# Nanobody edits against a GNAT acetyltransferase

Target, an acetyltransferase (GNAT) family protein from Actinobaculum suis: MPNNSNGITVVPYHPRYKKDFQELNKAWITEMFTMEPQDYVDLENFENLLDQGGQIFFALDAAPAPASANEAAPAPANGVSTVHAATTGTGTAEIPGTVLACCMIAPMADGDWEIMKFAARGMASGRGAGSACLQACLDYARDCRVDRVINVSNRKCAAAIHIYRKFGFEEIPVDKEKFPFERGDIAFELQL

Starting nanobody, numbered sequentially along the chain: QVQLQESGGGLVQPGGSLRLSCAASGRTDGIVGASWFRQAPGKEREFVATANWKTGSTFYADSVQGRFTVSRDNAKNTVYLQMNSLKPEDTAVYYCAIAELTYSNRLKLYWGQGTQVTVSS

The predicted pose of the binder on its target:
Amino acid sequence: MPNNSNGITVVPYHPRYKKDFQELNKAWITEMFTMEPQDYVDLENFENLLDQGGQIFFALDAAPAPASANEAAPAPANGVSTVHAATTGTGTAEIPGTVLACCMIAPMADGDWEIMKFAARGMASGRGAGSACLQACLDYARDCRVDRVINVSNRKCAAAIHIYRKFGFEEIPVDKEKFPFERGDIAFELQL
Amino acid sequence: QVQLQESGGGLVQPGGSLRLSCAASGRTDGIVGASWFRQAPGKEREFVATANWKTGSTFYADSVQGRFTVSRDNAKNTVYLQMNSLKPEDTAVYYCAIAELTYSNRLKLYWGQGTQVTVSS
């Protein structure tokens, strides 16, 4: 059985992670580009892709160690922290660990599946949170009997591209008929 | 192609209400979402509200939560924005955006021409 020796737990999408998904993705978009209406619409309407059979995986920093010291993960980029929600007594309402990374996968009209919205705090940090999310997306695709996974990215996203290549993705030409957006200037495929 | 017709803007006093409409026509079978954006003078266009075309679920910017309601009429391919308790800071050109799912799972946006909303005493 794998253990969580690196302190990372991977979970599927739940509405409690919607803001984390949006914030993680806004962070890299604003670092490398400018937010465009397309980005807002994508981040506000991603649930349509989940309804079509897609999934998002999140890498959590495991529940805080019992030590009293605050060994904080890097502070969230939002700049203002609200008080964590108190336990409400319904279900598992306790605060999970910090969300470190996310990755979405969804079916395309042609039968291929697409990796998208791959975001991680400190993707080059070596903790493997991004890689764990990507692996979970690929495992999900295999469970769904998917033959080929595609990603369209931008050359500025060097850390993500490094991870795709490490996972065995191979570069392919960008299909501008399927992916006409200008920020999509490099594409990858993985045969499953 | 999708064509959009916006209406319902105007001048209103603080505390008042307006209802914006955005009717989509033409090729509408690929629409997955409808959104409202606004742009005040000298500011960037900002998100206001969205509605999922299939489920009718909605989401709002924090600044309008509880005051604005987005809804749709599937039979008319029309999305509405009911704006209540209007404040001077709601003054902007309001844009409808209709989202079509493409091969790439990136949404293609179609924009209305915008309708002016002015809230002043």

Every structure and binding effect described here is a computational prediction, not a measurement.

## CDR3 and the neighboring loops

What happens with N52E and L109F, where Asn52 has no steady contact and Leu109 rests on the target's Pro37, Gln38 and Val41? The modelled interface deteriorates sharply. No reliable pose emerges, so contacts cannot explain the loss. The starting nanobody remains the parent sequence.

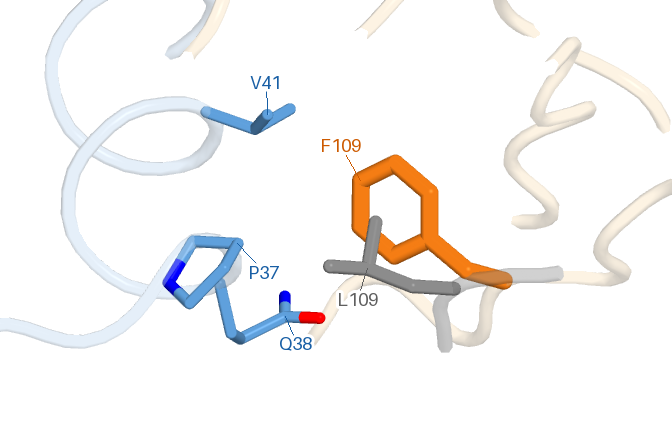
L109F beside target Pro37, Gln38 and Val41, with the old side chain gray, the new one orange and target residues blue. Only one of the repeated predictions is pictured each time, with dashes for its possible hydrogen bonds; a bond that most other predictions lack is treated as absent in the text.

What about G33I and Y103K, when Gly33 grazes the target's Asn45 and Tyr103 lies against its Ala109? The pair is predicted to destabilize the complex greatly and is dropped. The pose is too uncertain to show why.

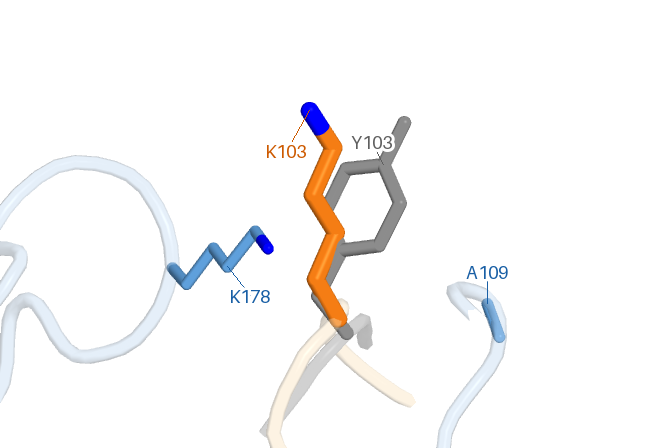
Y103K, laid onto the parent's pose, near target Ala109 and Lys178.

Suppose Y103R replaces that same contact with target Ala109, while K108R changes a lysine with no steady partner? The modelled interface deteriorates and the parent stays. There is no dependable pose, though both designs with a positive charge at 103 fare poorly, perhaps because the target's Lys178 is nearby.

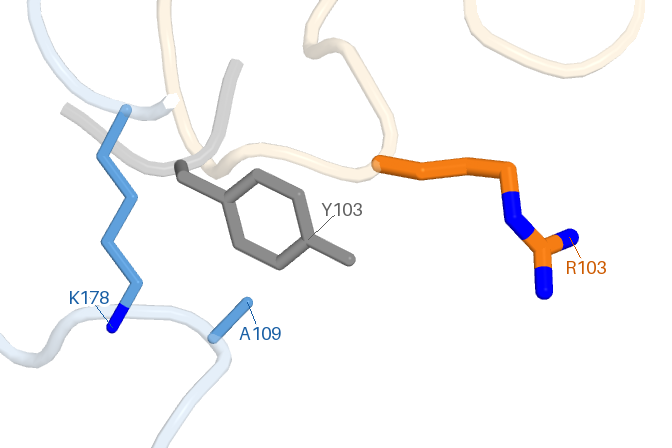
Y103R, laid onto the parent's pose, near target Ala109 and Lys178.

How do Y103L and S104E fare, replacing residues that touch the target's Ala109 and Phe179, respectively? Predicted stability is essentially unchanged, and the parent stays. Leu103 only brushes target Ala109, while Glu104 packs against it and forms a backbone hydrogen bond. The binder's Asn105 loses contacts, possibly offsetting that gain.

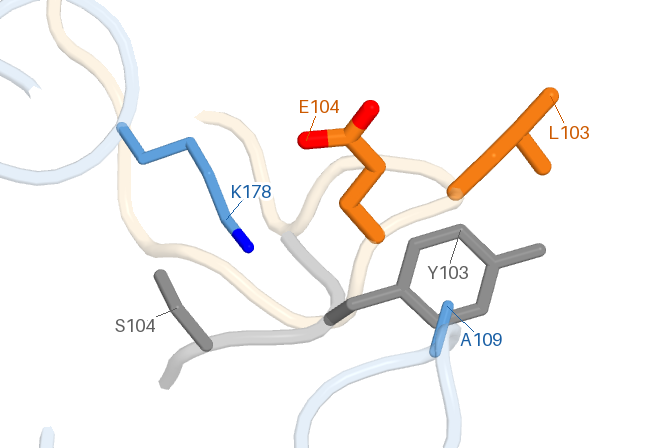
S104E and Y103L near target Ala109 and Lys178, with the old binder laid onto the new pose.

## CDR2 and the ends of the binding surface

What do T55R and T58A do at two threonines without steady target contacts? They are predicted to stabilize the complex, and this design becomes the parent sequence. Arg55 lies along the target's Glu47 and forms a salt bridge with its Asp51, while Ala58 skims its Glu44. A positive charge plausibly suits this acidic helix, although neither edit is tested alone.

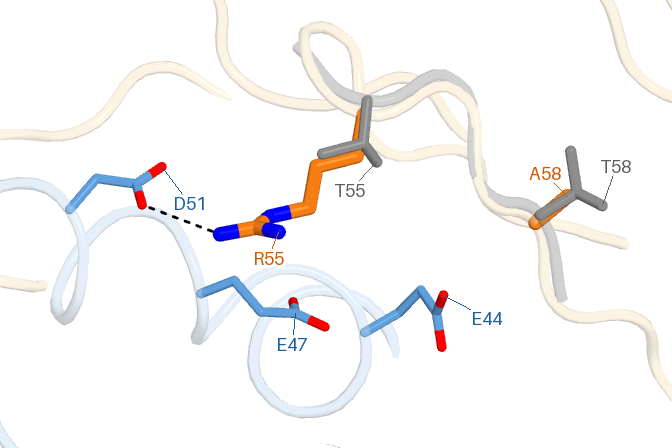
T55R and T58A near target Glu44, Glu47 and Asp51, with the old binder laid onto the new pose.

What follows from V32Y, S35M and R106W, where Val32 touches target Asn48, Ser35 grazes target Val41, and Arg106 pairs with target Glu114 and rests on its Phe181? The modelled interface deteriorates, so the edits are discarded. Tyr32 hydrogen-bonds to the backbone of target Asn45, Met35 packs against target Pro37 and Val41, and Trp106 meets target Pro180 and Phe181. These gains may not repay the lost salt bridge.

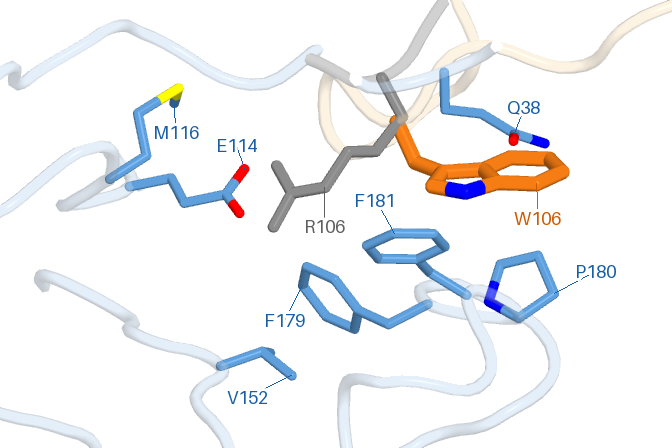
R106W among target residues including Glu114, Pro180 and Phe181.

How about S57T and Y103P, when Ser57 brushes the target's Lys18 and Glu44, and Tyr103 touches its Lys178 and shares a backbone hydrogen bond with its Ala109? The modelled interface improves greatly, giving a new parent sequence. Thr57 hydrogen-bonds to both target Lys18 and Glu44, and the binder's Asn52 gains a bond to target Glu47. Pro103 hardly contacts the target, so any benefit from it may come from stiffening CDR3. The two contributions cannot be separated.

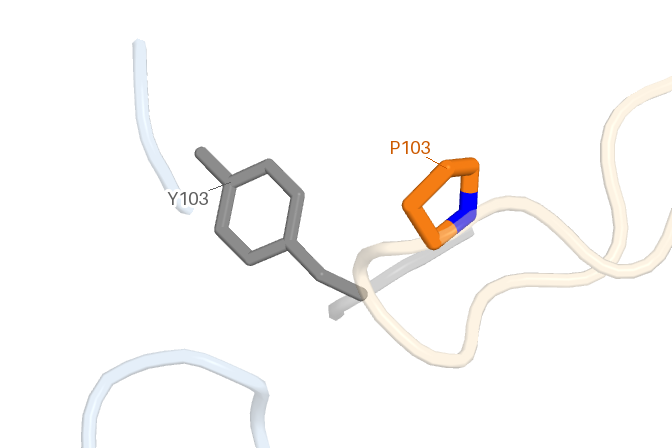
Y103P, with the old binder laid onto the new pose and no target residue close enough to draw.

## CDR3 along the target's helix and strand

What comes of L107I and L109F, with Leu107 touching target Asn45 and hydrogen-bonding through its backbone to target Gln38, and Leu109 resting on target Pro37 and Val41? The modelled interface holds about level, and the parent is retained. Both new residues pack against target Gln38 and Val41, and Phe109 also covers its Pro37. Phenylalanine seems tolerable here, which casts suspicion on N52E in the first design, though the parent differs.

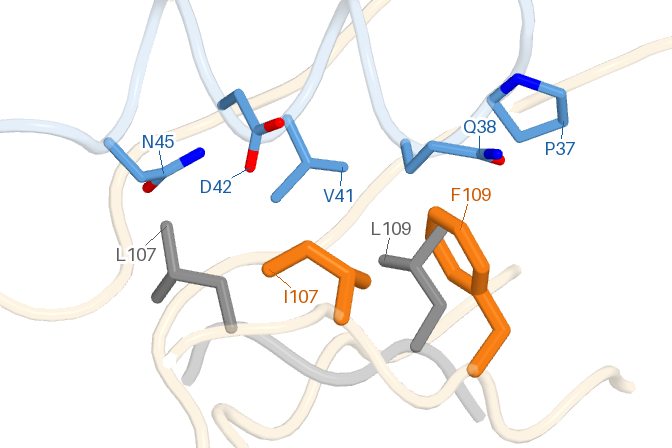
L107I and L109F beside target Pro37, Gln38, Val41, Asp42 and Asn45.

And N105A with L109I, where Asn105 touches target Gln52 and hydrogen-bonds to the backbone of target Pro107, and Leu109 sits on target Pro37 and Val41? A large destabilization is predicted, and neither edit is kept. Ile109 preserves its packing, but Ala105 reaches only the target's Ala106, suggesting that it underfills its site. CDR2 also loses bonds to target Glu47 and Asp51.

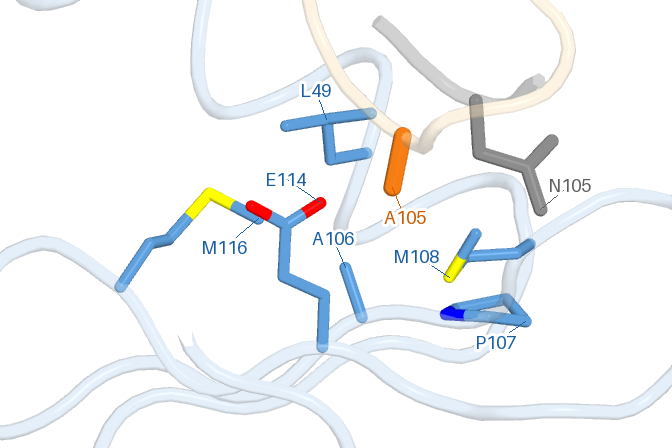
N105A near target Leu49, Ala106, Pro107 and Met108, with the old binder laid onto the new pose.

What if V32I, N105L and L107I come together, altering Val32's contact with target Asn48, Asn105's with target Gln52 and Pro107, and Leu107's with target Gln38 and Asn45? The modelled interface improves, and this becomes the parent sequence. Ile32 spans target Asn45 and Asn48, Leu105 packs against target Gln52, Pro107 and Met108, and Ile107 adds target Leu49 while keeping its backbone bond. Fuller nonpolar packing probably helps, but the credit belongs to the set.

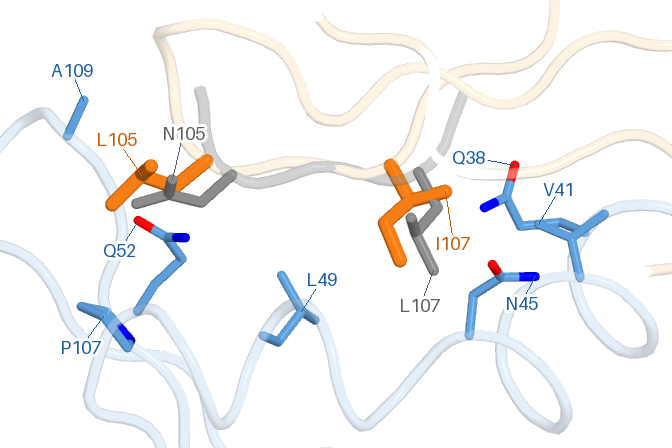
N105L and L107I among target residues including Gln38, Asn45, Leu49, Gln52 and Pro107.

## Position 104 and contacts across the loops

How does the complex respond to S35F and S104W, given that Ser35 skims target Val41 and Ser104 shares a backbone hydrogen bond with target Ala109? The edits are predicted to destabilize it severely and are set aside. Phe35 meets target Pro37, Tyr40 and Val41, and Trp104 meets target Met108, Lys178 and Phe179. However, the backbone bond disappears, as does the packing of the binder's Ile32, so the rings may shift the binder.

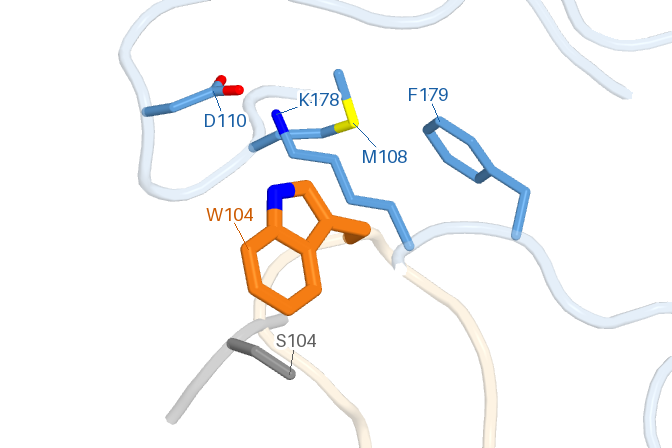
S104W near target Met108, Asp110, Lys178 and Phe179, with the old binder laid onto the new pose.

What of A58W and S104F, at residues whose backbones hydrogen-bond to the target's Glu44 and Ala109, respectively? The modelled interface deteriorates markedly, leaving the parent in place. Trp58 finds no steady partner, and Phe104 lies against target Asp110 and Lys178. Losing both backbone bonds is a likely cause.

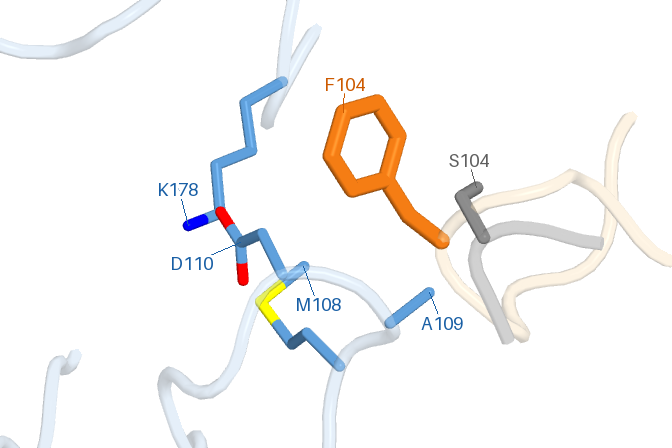
S104F near target Met108, Ala109, Asp110 and Lys178.

Where do I32F and S104K lead, when Ile32 packs against target Asn45 and Asn48, and Ser104 bonds to the backbone of target Ala109? The prediction is a much less stable complex, so the parent stands. Phe32 keeps the same partners, while Lys104 touches target Ala109 without the bond. The binder's Asn52 also loses its hold on target Glu44 and Glu47. Since the earlier Glu104 forms the backbone bond, losing it may matter more than side-chain size alone.

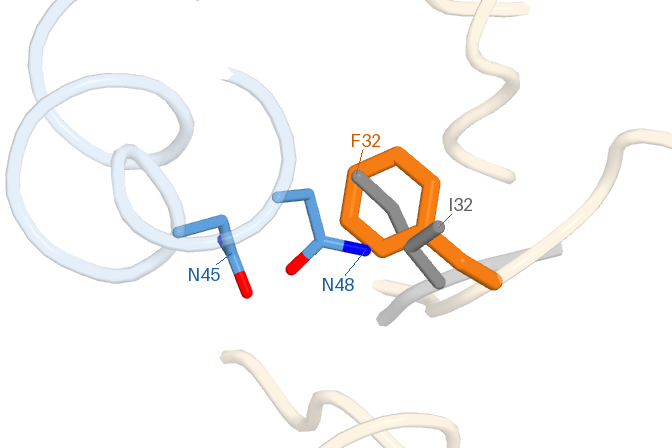
I32F beside target Asn45 and Asn48.

What is the effect of T57I and R106L, where Thr57 hydrogen-bonds to target Lys18 and Glu44, and Arg106 engages target Met108, Glu114 and the backbone of its Lys178? They are predicted to destabilize the complex strongly and are not carried forward. Ile57 merely brushes its former partners, and Leu106 touches only target Lys178. Neither side chain can hydrogen-bond or pair with a charge, which probably explains the loss.

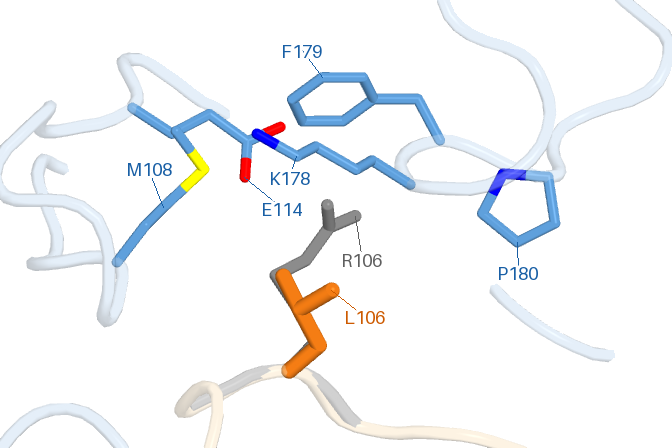
R106L near target Met108, Glu114, Lys178, Phe179 and Pro180.

How do S35N, F59K and L101G play out, with Ser35 grazing target Val41, Phe59 against target Tyr40 and Leu101 against target Gln52? The modelled interface deteriorates steeply, and the parent is unchanged. Removing two nonpolar contacts could be responsible, but no trustworthy pose is available to check.

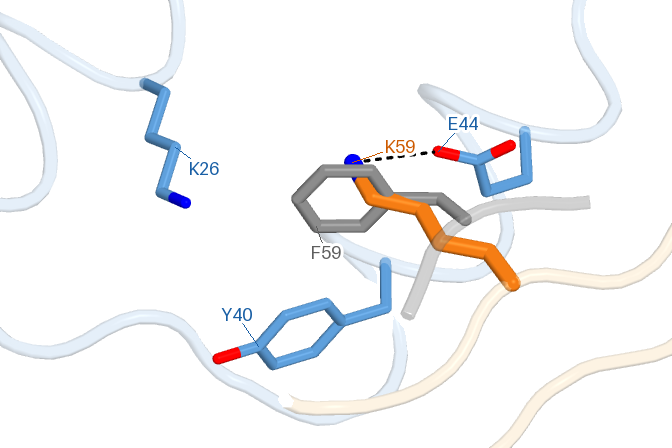
F59K near target Lys26, Tyr40 and Glu44.

## What the target wants from a binder

The best design carries V32I, T55R, S57T, T58A, Y103P, N105L and L107I. It has a confidently modelled interface and is predicted to form a far more stable complex than the starting nanobody.

Its sequence: QVQLQESGGGLVQPGGSLRLSCAASGRTDGIIGASWFRQAPGKEREFVATANWKRGTAFYADSVQGRFTVSRDNAKNTVYLQMNSLKPEDTAVYYCAIAELTPSLRIKLYWGQGTQVTVSS

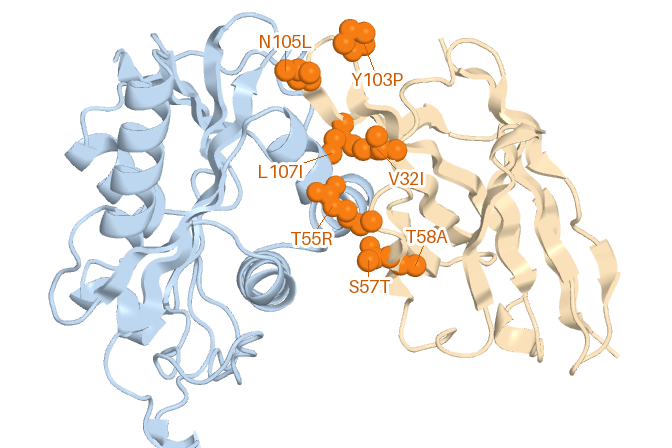
The final complex, with the target pale blue, the binder pale orange and side chains that differ from the start as orange spheres.

The predictions favor polar and positive CDR2 residues facing the target's acidic helix. The binder's Lys54 and Arg55 pair with target Asp51, its Asn52 bonds to target Glu47 and Asn48, and its Thr57 links target Lys18 and Glu44. In CDR3, they favor keeping Arg106 opposite target Glu114.

Elsewhere they favor nonpolar packing. The binder's Phe37, Phe47, Phe59, Leu109 and Trp111 cover the patch formed by target Pro37, Tyr40 and Val41. Medium aliphatic side chains at binder positions 32, 101, 105 and 107 fit the stretch from target Asn45 to Gln52, with Leu105 also reaching target Pro107 and Met108. Proline suits binder position 103, while Ala58 and Ser104 allow backbone bonds to target Glu44 and Ala109.

The predictions argue against aromatic rings at binder positions 32, 35, 58 and 104, positive charge at 103 or 104, alanine at 105, and nonpolar replacements at 57 or 106. Each of these appears only alongside other edits, so the advice on any single position is an inference.